The target is an AbiEi antitoxin C-terminal domain-containing protein from Pirellulaceae. Its binding site spans helices, strands and loops, and mixes charged side chains with aromatic and other nonpolar surfaces.

Target sequence: MTQSIQAKTLAKIRRNGRSWAFSHVDFAGIGSRDAIDKALERLQREGTIRRVIRGIYDFPDYSKLLDKSLGPDIYQVSRALARKFGWRIQPDGASALNLMRVSTQVPARYVFQSDGPTRTYEIGSTQVRFVHKATKEMNFECDETAVITHGLKSLGSEHVDDSVIAKIRRWLPEDRRSKVLHDSRRVTGWVHEAIRKTCEEGSDGLRILEQQINSAVKGQTE

Starting binder, a 64-residue minibinder with two helices: QDDEDDREYDEMMEWLLRRRAERRAARAARRASGSRSPRQRREDDEEDREIEENMRRLRRARAQ

All structures and binding effects described here come from computation rather than measurement. Each step makes changes to the baseline, the best design so far, and is compared with it.

## Step 1: D2Q+E50Y+R57P

Binder Asp2 forms a salt bridge with target Arg54, Glu50 hydrogen-bonds to the backbone of target Thr135, and Arg57 engages target Gly86 and Asp115. The variant is predicted to bind worse and is dropped. In a shifted pose, Gln2 reaches target Asp34, Tyr50 rests on Thr135 without the hydrogen bond, and Pro57 has no lasting contact. Proline may disturb the second helix, though its effect is not isolated.

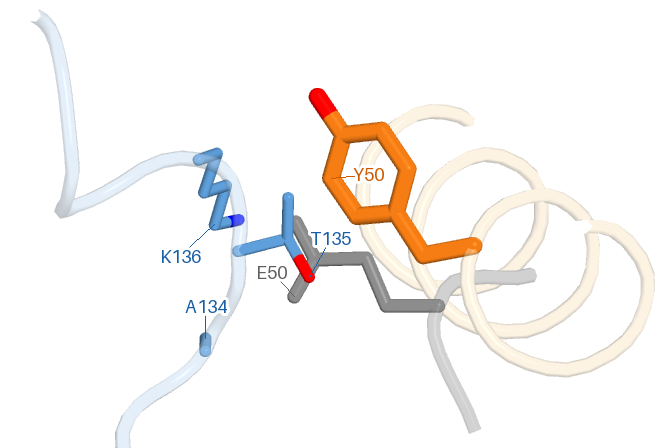
E50Y near target Ala134, Thr135 and Lys136, with the old side chain gray, the new one orange and target residues blue. Only one of the repeated predictions is pictured each time, with dashes for its possible hydrogen bonds; the discussion ignores those that don't recur across predictions.

## Step 2: Y9F+E47K

Binder Tyr9 lies against target Phe85, while Glu47 has no regular partner. Predicted affinity is about the same, so the baseline stands. Phe9 keeps the Phe85 contact and Lys47 stays free, suggesting that the tyrosine hydroxyl adds little in this pose.

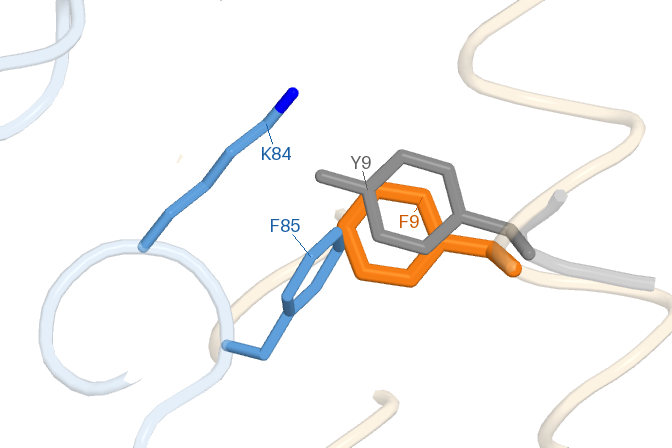
Y9F beside target Lys84 and Phe85.

## Step 3: W15K

Binder Trp15 covers target Pro117, Thr118 and His132. Lysine here is predicted to impair binding severely and is not kept. The variant cannot be placed reliably on the target. A flexible, charged chain is probably a poor substitute for the broad indole ring.

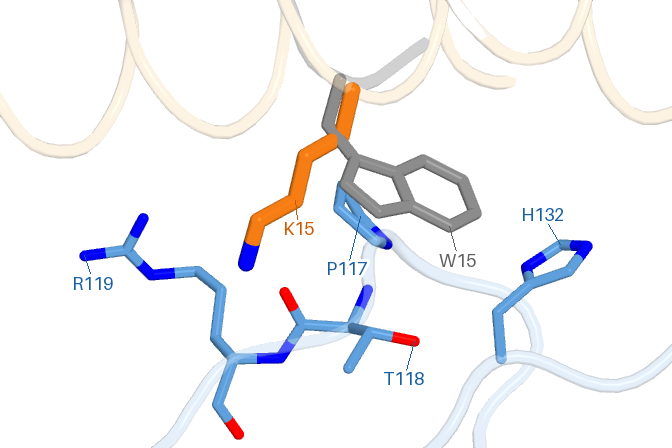
W15K overlaid on the baseline pose, with target Pro117, Thr118, Arg119 and His132.

## Step 4: M12R

Binder Met12 sits among target Phe85, Trp87, Pro117 and Arg119. With arginine, predicted affinity is far lower, and the baseline remains. No dependable pose emerges, plausibly because the change puts a positive charge into a largely nonpolar patch beside Arg119.

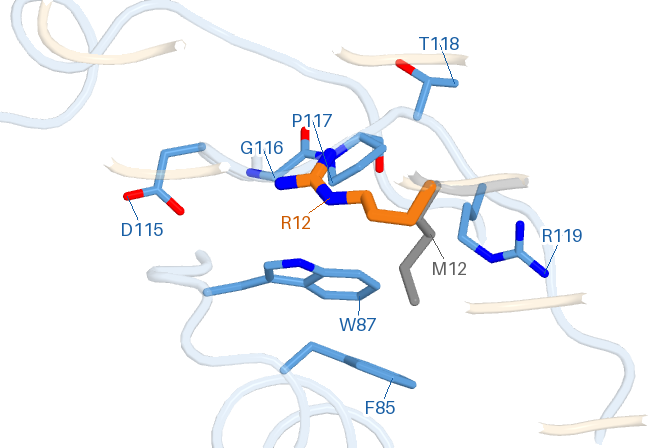
M12R overlaid on the baseline pose, with target residues including Phe85, Trp87, Pro117 and Arg119.

## Step 5: D2R+R19Y+R57H

Binder Asp2 pairs with target Arg54, Arg19 leans on target His132, and Arg57 contacts target Gly86 and Asp115. Together the changes leave predicted binding essentially level, and none is retained. Arg2 pairs with target Asp34 but approaches the like-charged target Arg33. Tyr19 keeps the His132 contact, while His57 holds Gly86 without the Asp115 salt bridge. Gains and losses may cancel.

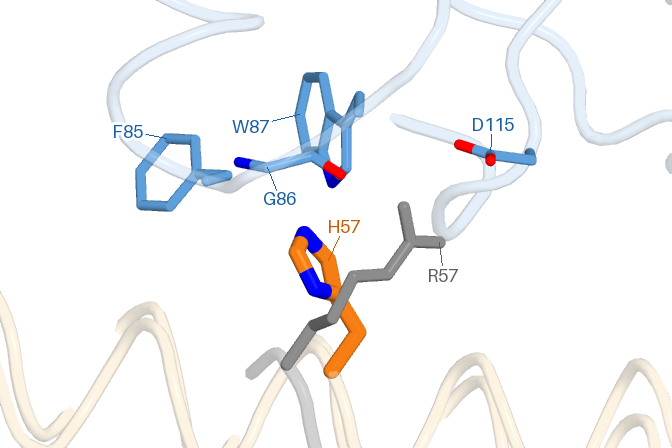
R57H near target Phe85, Gly86, Trp87 and Asp115.

## Step 6: D5E+M12V+E50S

Binder Asp5 only grazes target Arg33, Met12 occupies the patch around target Phe85, and Glu50 contacts target Thr135. This combination is predicted to bind better and becomes the baseline.

The pose shifts, and Glu5 forms salt bridges with target Arg33 and Lys84, probably helped by its extra methylene. Val12 retains target Phe85, Trp87 and Pro117, Ser50 hydrogen-bonds to Thr135, and binder Tyr9 gains a hydrogen bond to target His24. The new charge pairs are a plausible cause, but no single change can be credited.

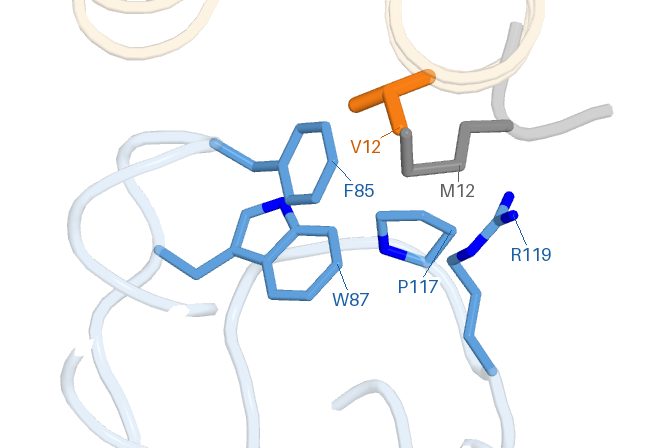
M12V among target Phe85, Trp87, Pro117 and Arg119.

## Step 7: E5W+R62W

Binder Glu5 bridges target Arg33 and Lys84, and the backbone of binder Arg62 hydrogen-bonds to that same arginine. The pair of changes is predicted to destabilize the complex and is discarded. Trp5 lies against target His24, Arg33 and Lys84, Trp62 hardly reaches Arg33, and binder Tyr9 loses its bond to His24. Added bulk apparently does not make up for the lost polar interactions.

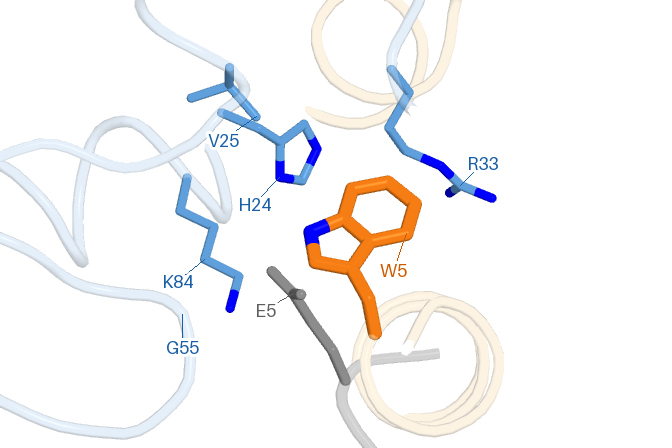
E5W with target His24, Val25, Arg33, Gly55 and Lys84.

## Step 8: W15I+R19Y+Q64D

Binder Trp15 rests on target Gly116, Pro117 and His132, Arg19 also touches His132, and Gln64 meets target Ala28. The variant is predicted to bind far worse, leaving the baseline in place. It has no trustworthy pose. Loss of the indole is the likeliest cause given step 3, although the other changes may contribute.

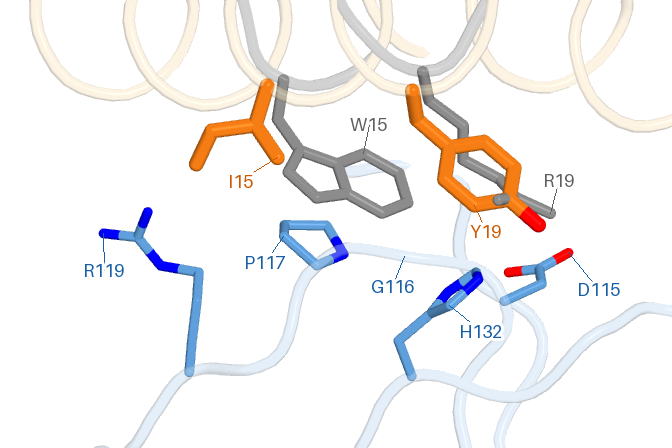
W15I+R19Y overlaid on the baseline pose, with target residues including Gly116, Pro117 and His132.

## Step 9: E11V

Glu11, on the binder's first helix, forms a salt bridge with target Arg119. Predicted affinity is much lower with valine, so glutamate stays. The binding geometry becomes uncertain. The charge pair may be an important anchor, and β-branched valine may also weaken the helix here.

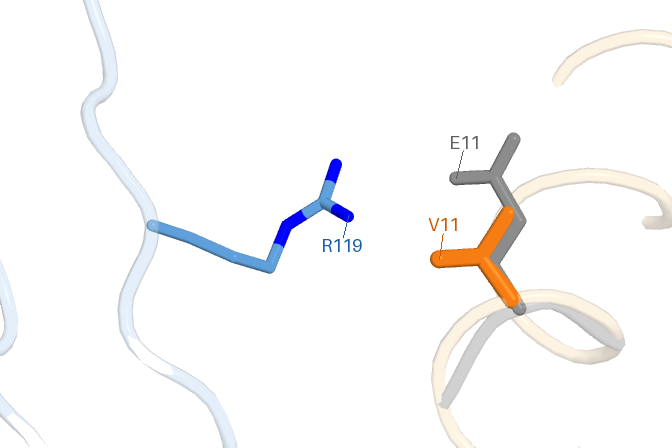
E11V beside target Arg119.

## Step 10: Q1N+R62E

Binder Gln1 touches target Arg33, to which binder Arg62 makes a backbone hydrogen bond. Binding is predicted to be largely unaffected, and the baseline is kept. Asn1 loses its contact, while Glu62 preserves the bond. A backbone interaction can presumably survive reversal of the side chain's charge.

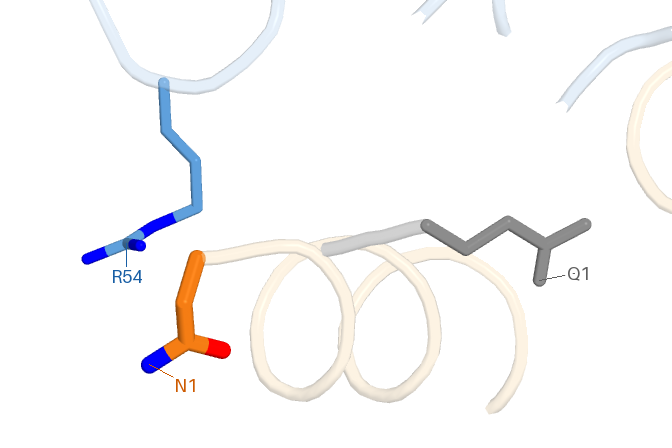
Q1N near target Arg54, with the baseline binder overlaid on the new pose.

## Step 11: L58V

Leu58, on the binder's second helix, contacts target Phe85. The valine variant is predicted to bind about equally well and is not adopted. Val58 only brushes Phe85, and binder Val12 loses contact with target Trp87 and Pro117. These particular contacts therefore seem to contribute little.

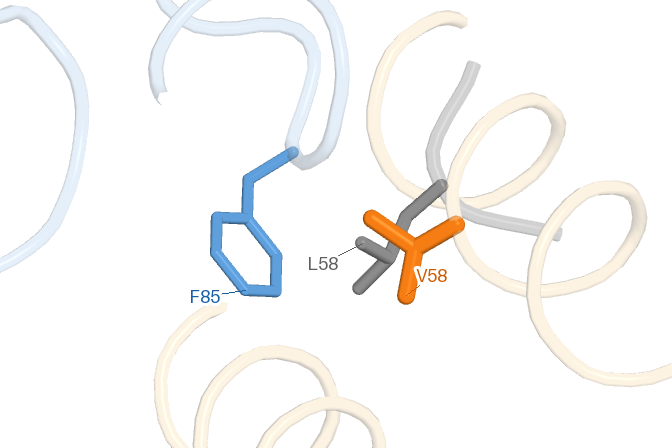
L58V beside target Phe85.

## Step 12: E8F+Y9E+L58Q

Binder Glu8 pairs with target Arg119 and hydrogen-bonds to target Tyr121, while Tyr9 bonds to target His24 and the Lys84 backbone. Both join binder Leu58 against target Phe85. The changes are predicted to destabilize the complex greatly and are dropped. No reliable pose is available to explain this, but altering three neighbors of Phe85 probably disrupts both its nonpolar cover and the surrounding polar bonds.

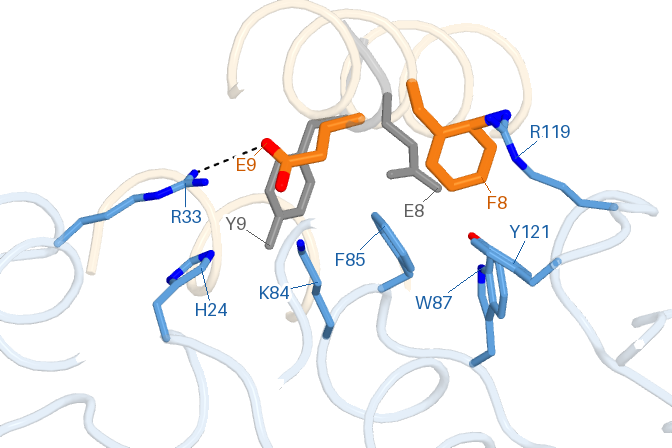
E8F+Y9E with target residues including His24, Lys84, Phe85, Arg119 and Tyr121.

## Step 13: R57N

Binder Arg57 lies against target Gly86 and hydrogen-bonds to its backbone. Asparagine is predicted to improve binding and enters the baseline. Asn57 has no persistent target contact, and the binder also loses the contact of Gln1 with target Arg33 and the salt bridge of Asp2 with target Arg54. The contacts do not explain the gain.

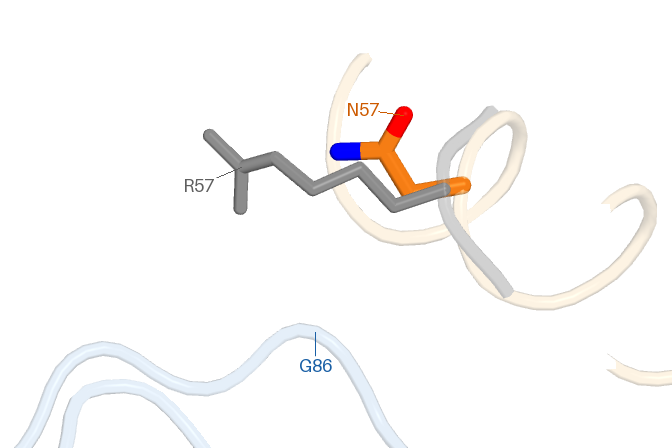
R57N near target Gly86.

## Step 14: W15E+E47Y

Binder Trp15 spans target Gly116, Pro117 and His132, while Glu47 now touches target Ala134 and hydrogen-bonds to Thr135. Predicted affinity is far lower, and neither change is kept. Glu15 retains Pro117 and pairs with target Arg119, while Tyr47 turns to His132. The new salt bridge seems unable to replace the ring's packing, though losing the Thr135 bonds may also matter.

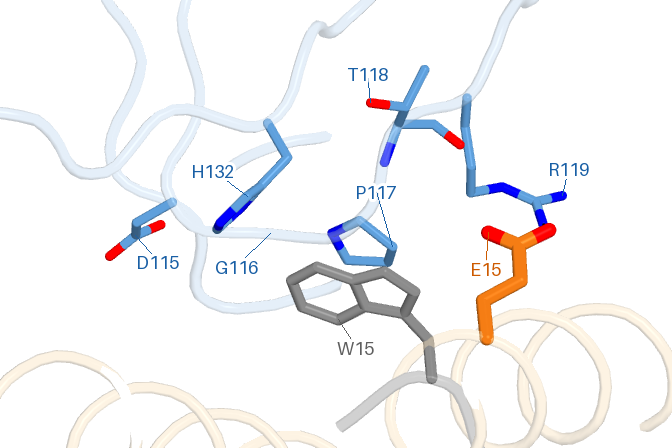
W15E with target residues including Gly116, Pro117, Arg119 and His132.

## Step 15: D2H+E11R+R19L

Binder Asp2 now sits near the like-charged target Asp37, Glu11 pairs with target Arg119, and Arg19 hydrogen-bonds to target His132. The set is predicted to impair binding sharply, so the baseline holds. The variant's placement is unresolved. Arg11 would face another positive charge, which, together with step 9, points to the lost salt bridge as a likely cause.

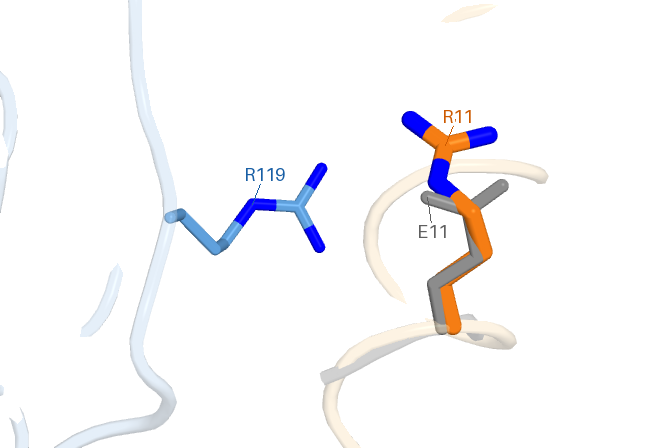
E11R overlaid on the baseline pose, beside target Arg119.

## Step 16: E4Y+E8K+E46D

Binder Glu4 rests on target Arg54, Glu8 engages target Phe85, Arg119 and Tyr121, and Glu46 has no stable partner. This design is predicted to bind much worse and is set aside. Tyr4 still touches Arg54 and Asp46 skims target Thr135, but Lys8 keeps only Phe85. Binder Glu5 and Glu11 also lose their salt bridges to target Arg33 and Arg119, respectively. A lysine facing this basic surface may unsettle the wider charge network.

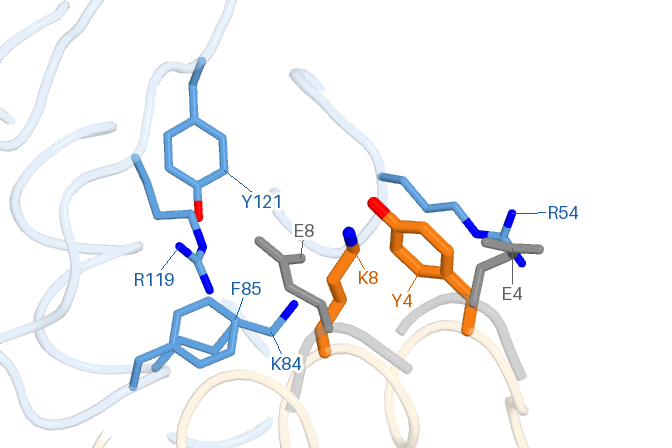
E4Y+E8K with target Arg54, Lys84, Phe85, Arg119 and Tyr121.

## Step 17: E8D+Q64L

Binder Glu8 contacts target Phe85, Arg119 and Tyr121, and the terminal Gln64 touches target Ala28. Predicted affinity scarcely moves, and the baseline is unchanged. Asp8 stays on Phe85 but takes target Arg54 as its salt-bridge partner. Leu64 keeps Ala28 and adds a bond between its backbone and that of target Arg33. The shorter acid appears to exchange one useful charge pair for another.

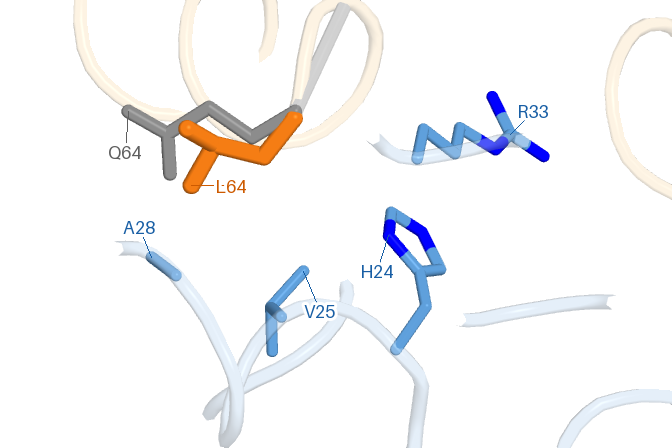
Q64L near target His24, Val25, Ala28 and Arg33.

## Step 18: D2R+E8D

Binder Asp2 lies close to target Asp37, and Glu8 pairs with target Arg119 while touching Phe85 and Tyr121. The two changes are predicted to stabilize the complex and are carried forward. Arg2 forms a salt bridge with Asp37, despite lying against target Arg33, and Asp8 again pairs with target Arg54.

Turning repulsion into attraction at Asp37 may account for the gain. However, each change also appears in an earlier combination with no predicted benefit, so the effect may depend on their pairing or on the surrounding sequence.

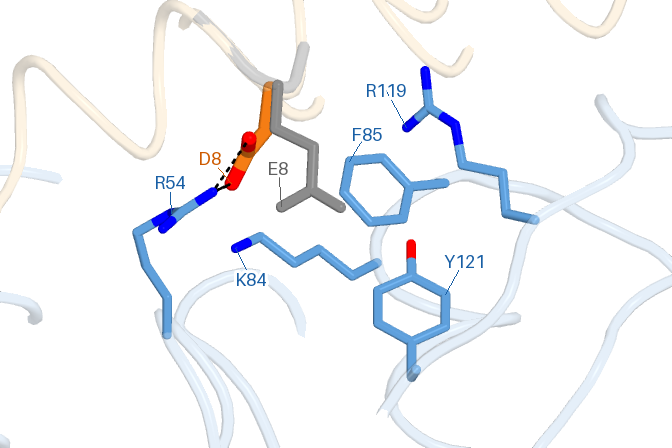
E8D with target Arg54, Lys84, Phe85, Arg119 and Tyr121.

## The resulting design

The best design carries D2R+D5E+E8D+M12V+E50S+R57N. It is predicted to bind far better than the starting binder, and its interface is modelled with confidence.

Final sequence: QRDEEDRDYDEVMEWLLRRRAERRAARAARRASGSRSPRQRREDDEEDRSIEENMRNLRRARAQ

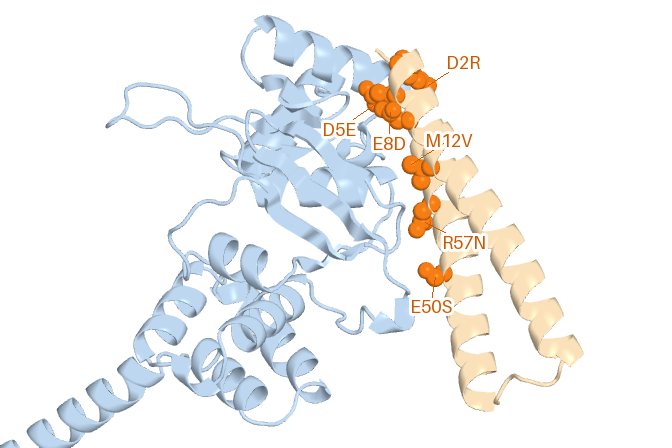
The final complex, with the target pale blue, the binder pale orange and side chains that differ from the start as orange spheres.

The predictions favor a binder whose first helix offers a nonpolar center bordered by acids. Position 15 calls for tryptophan against target Gly116, Pro117 and His132. Target Phe85 suits an aromatic ring at binder position 9 and a nonpolar residue at 12, where valine is sufficient. The favored acids are Glu11 facing target Arg119, Glu5 between target Arg33 and Lys84, and either aspartate or glutamate at 8. Alongside Asp8, arginine at 2 suits target Asp37.

On the second helix, binder Glu47 and Ser50 hydrogen-bond to target Thr135, and asparagine is favored over arginine at 57. Positions 58, 62 and 64 tolerate some variation. The predictions argue against replacing Trp15 or Glu11 and against positive charge at 8, 11 or 12. More tentatively, since they appear only in combinations, tryptophan at 5 and proline at 57 are also best avoided.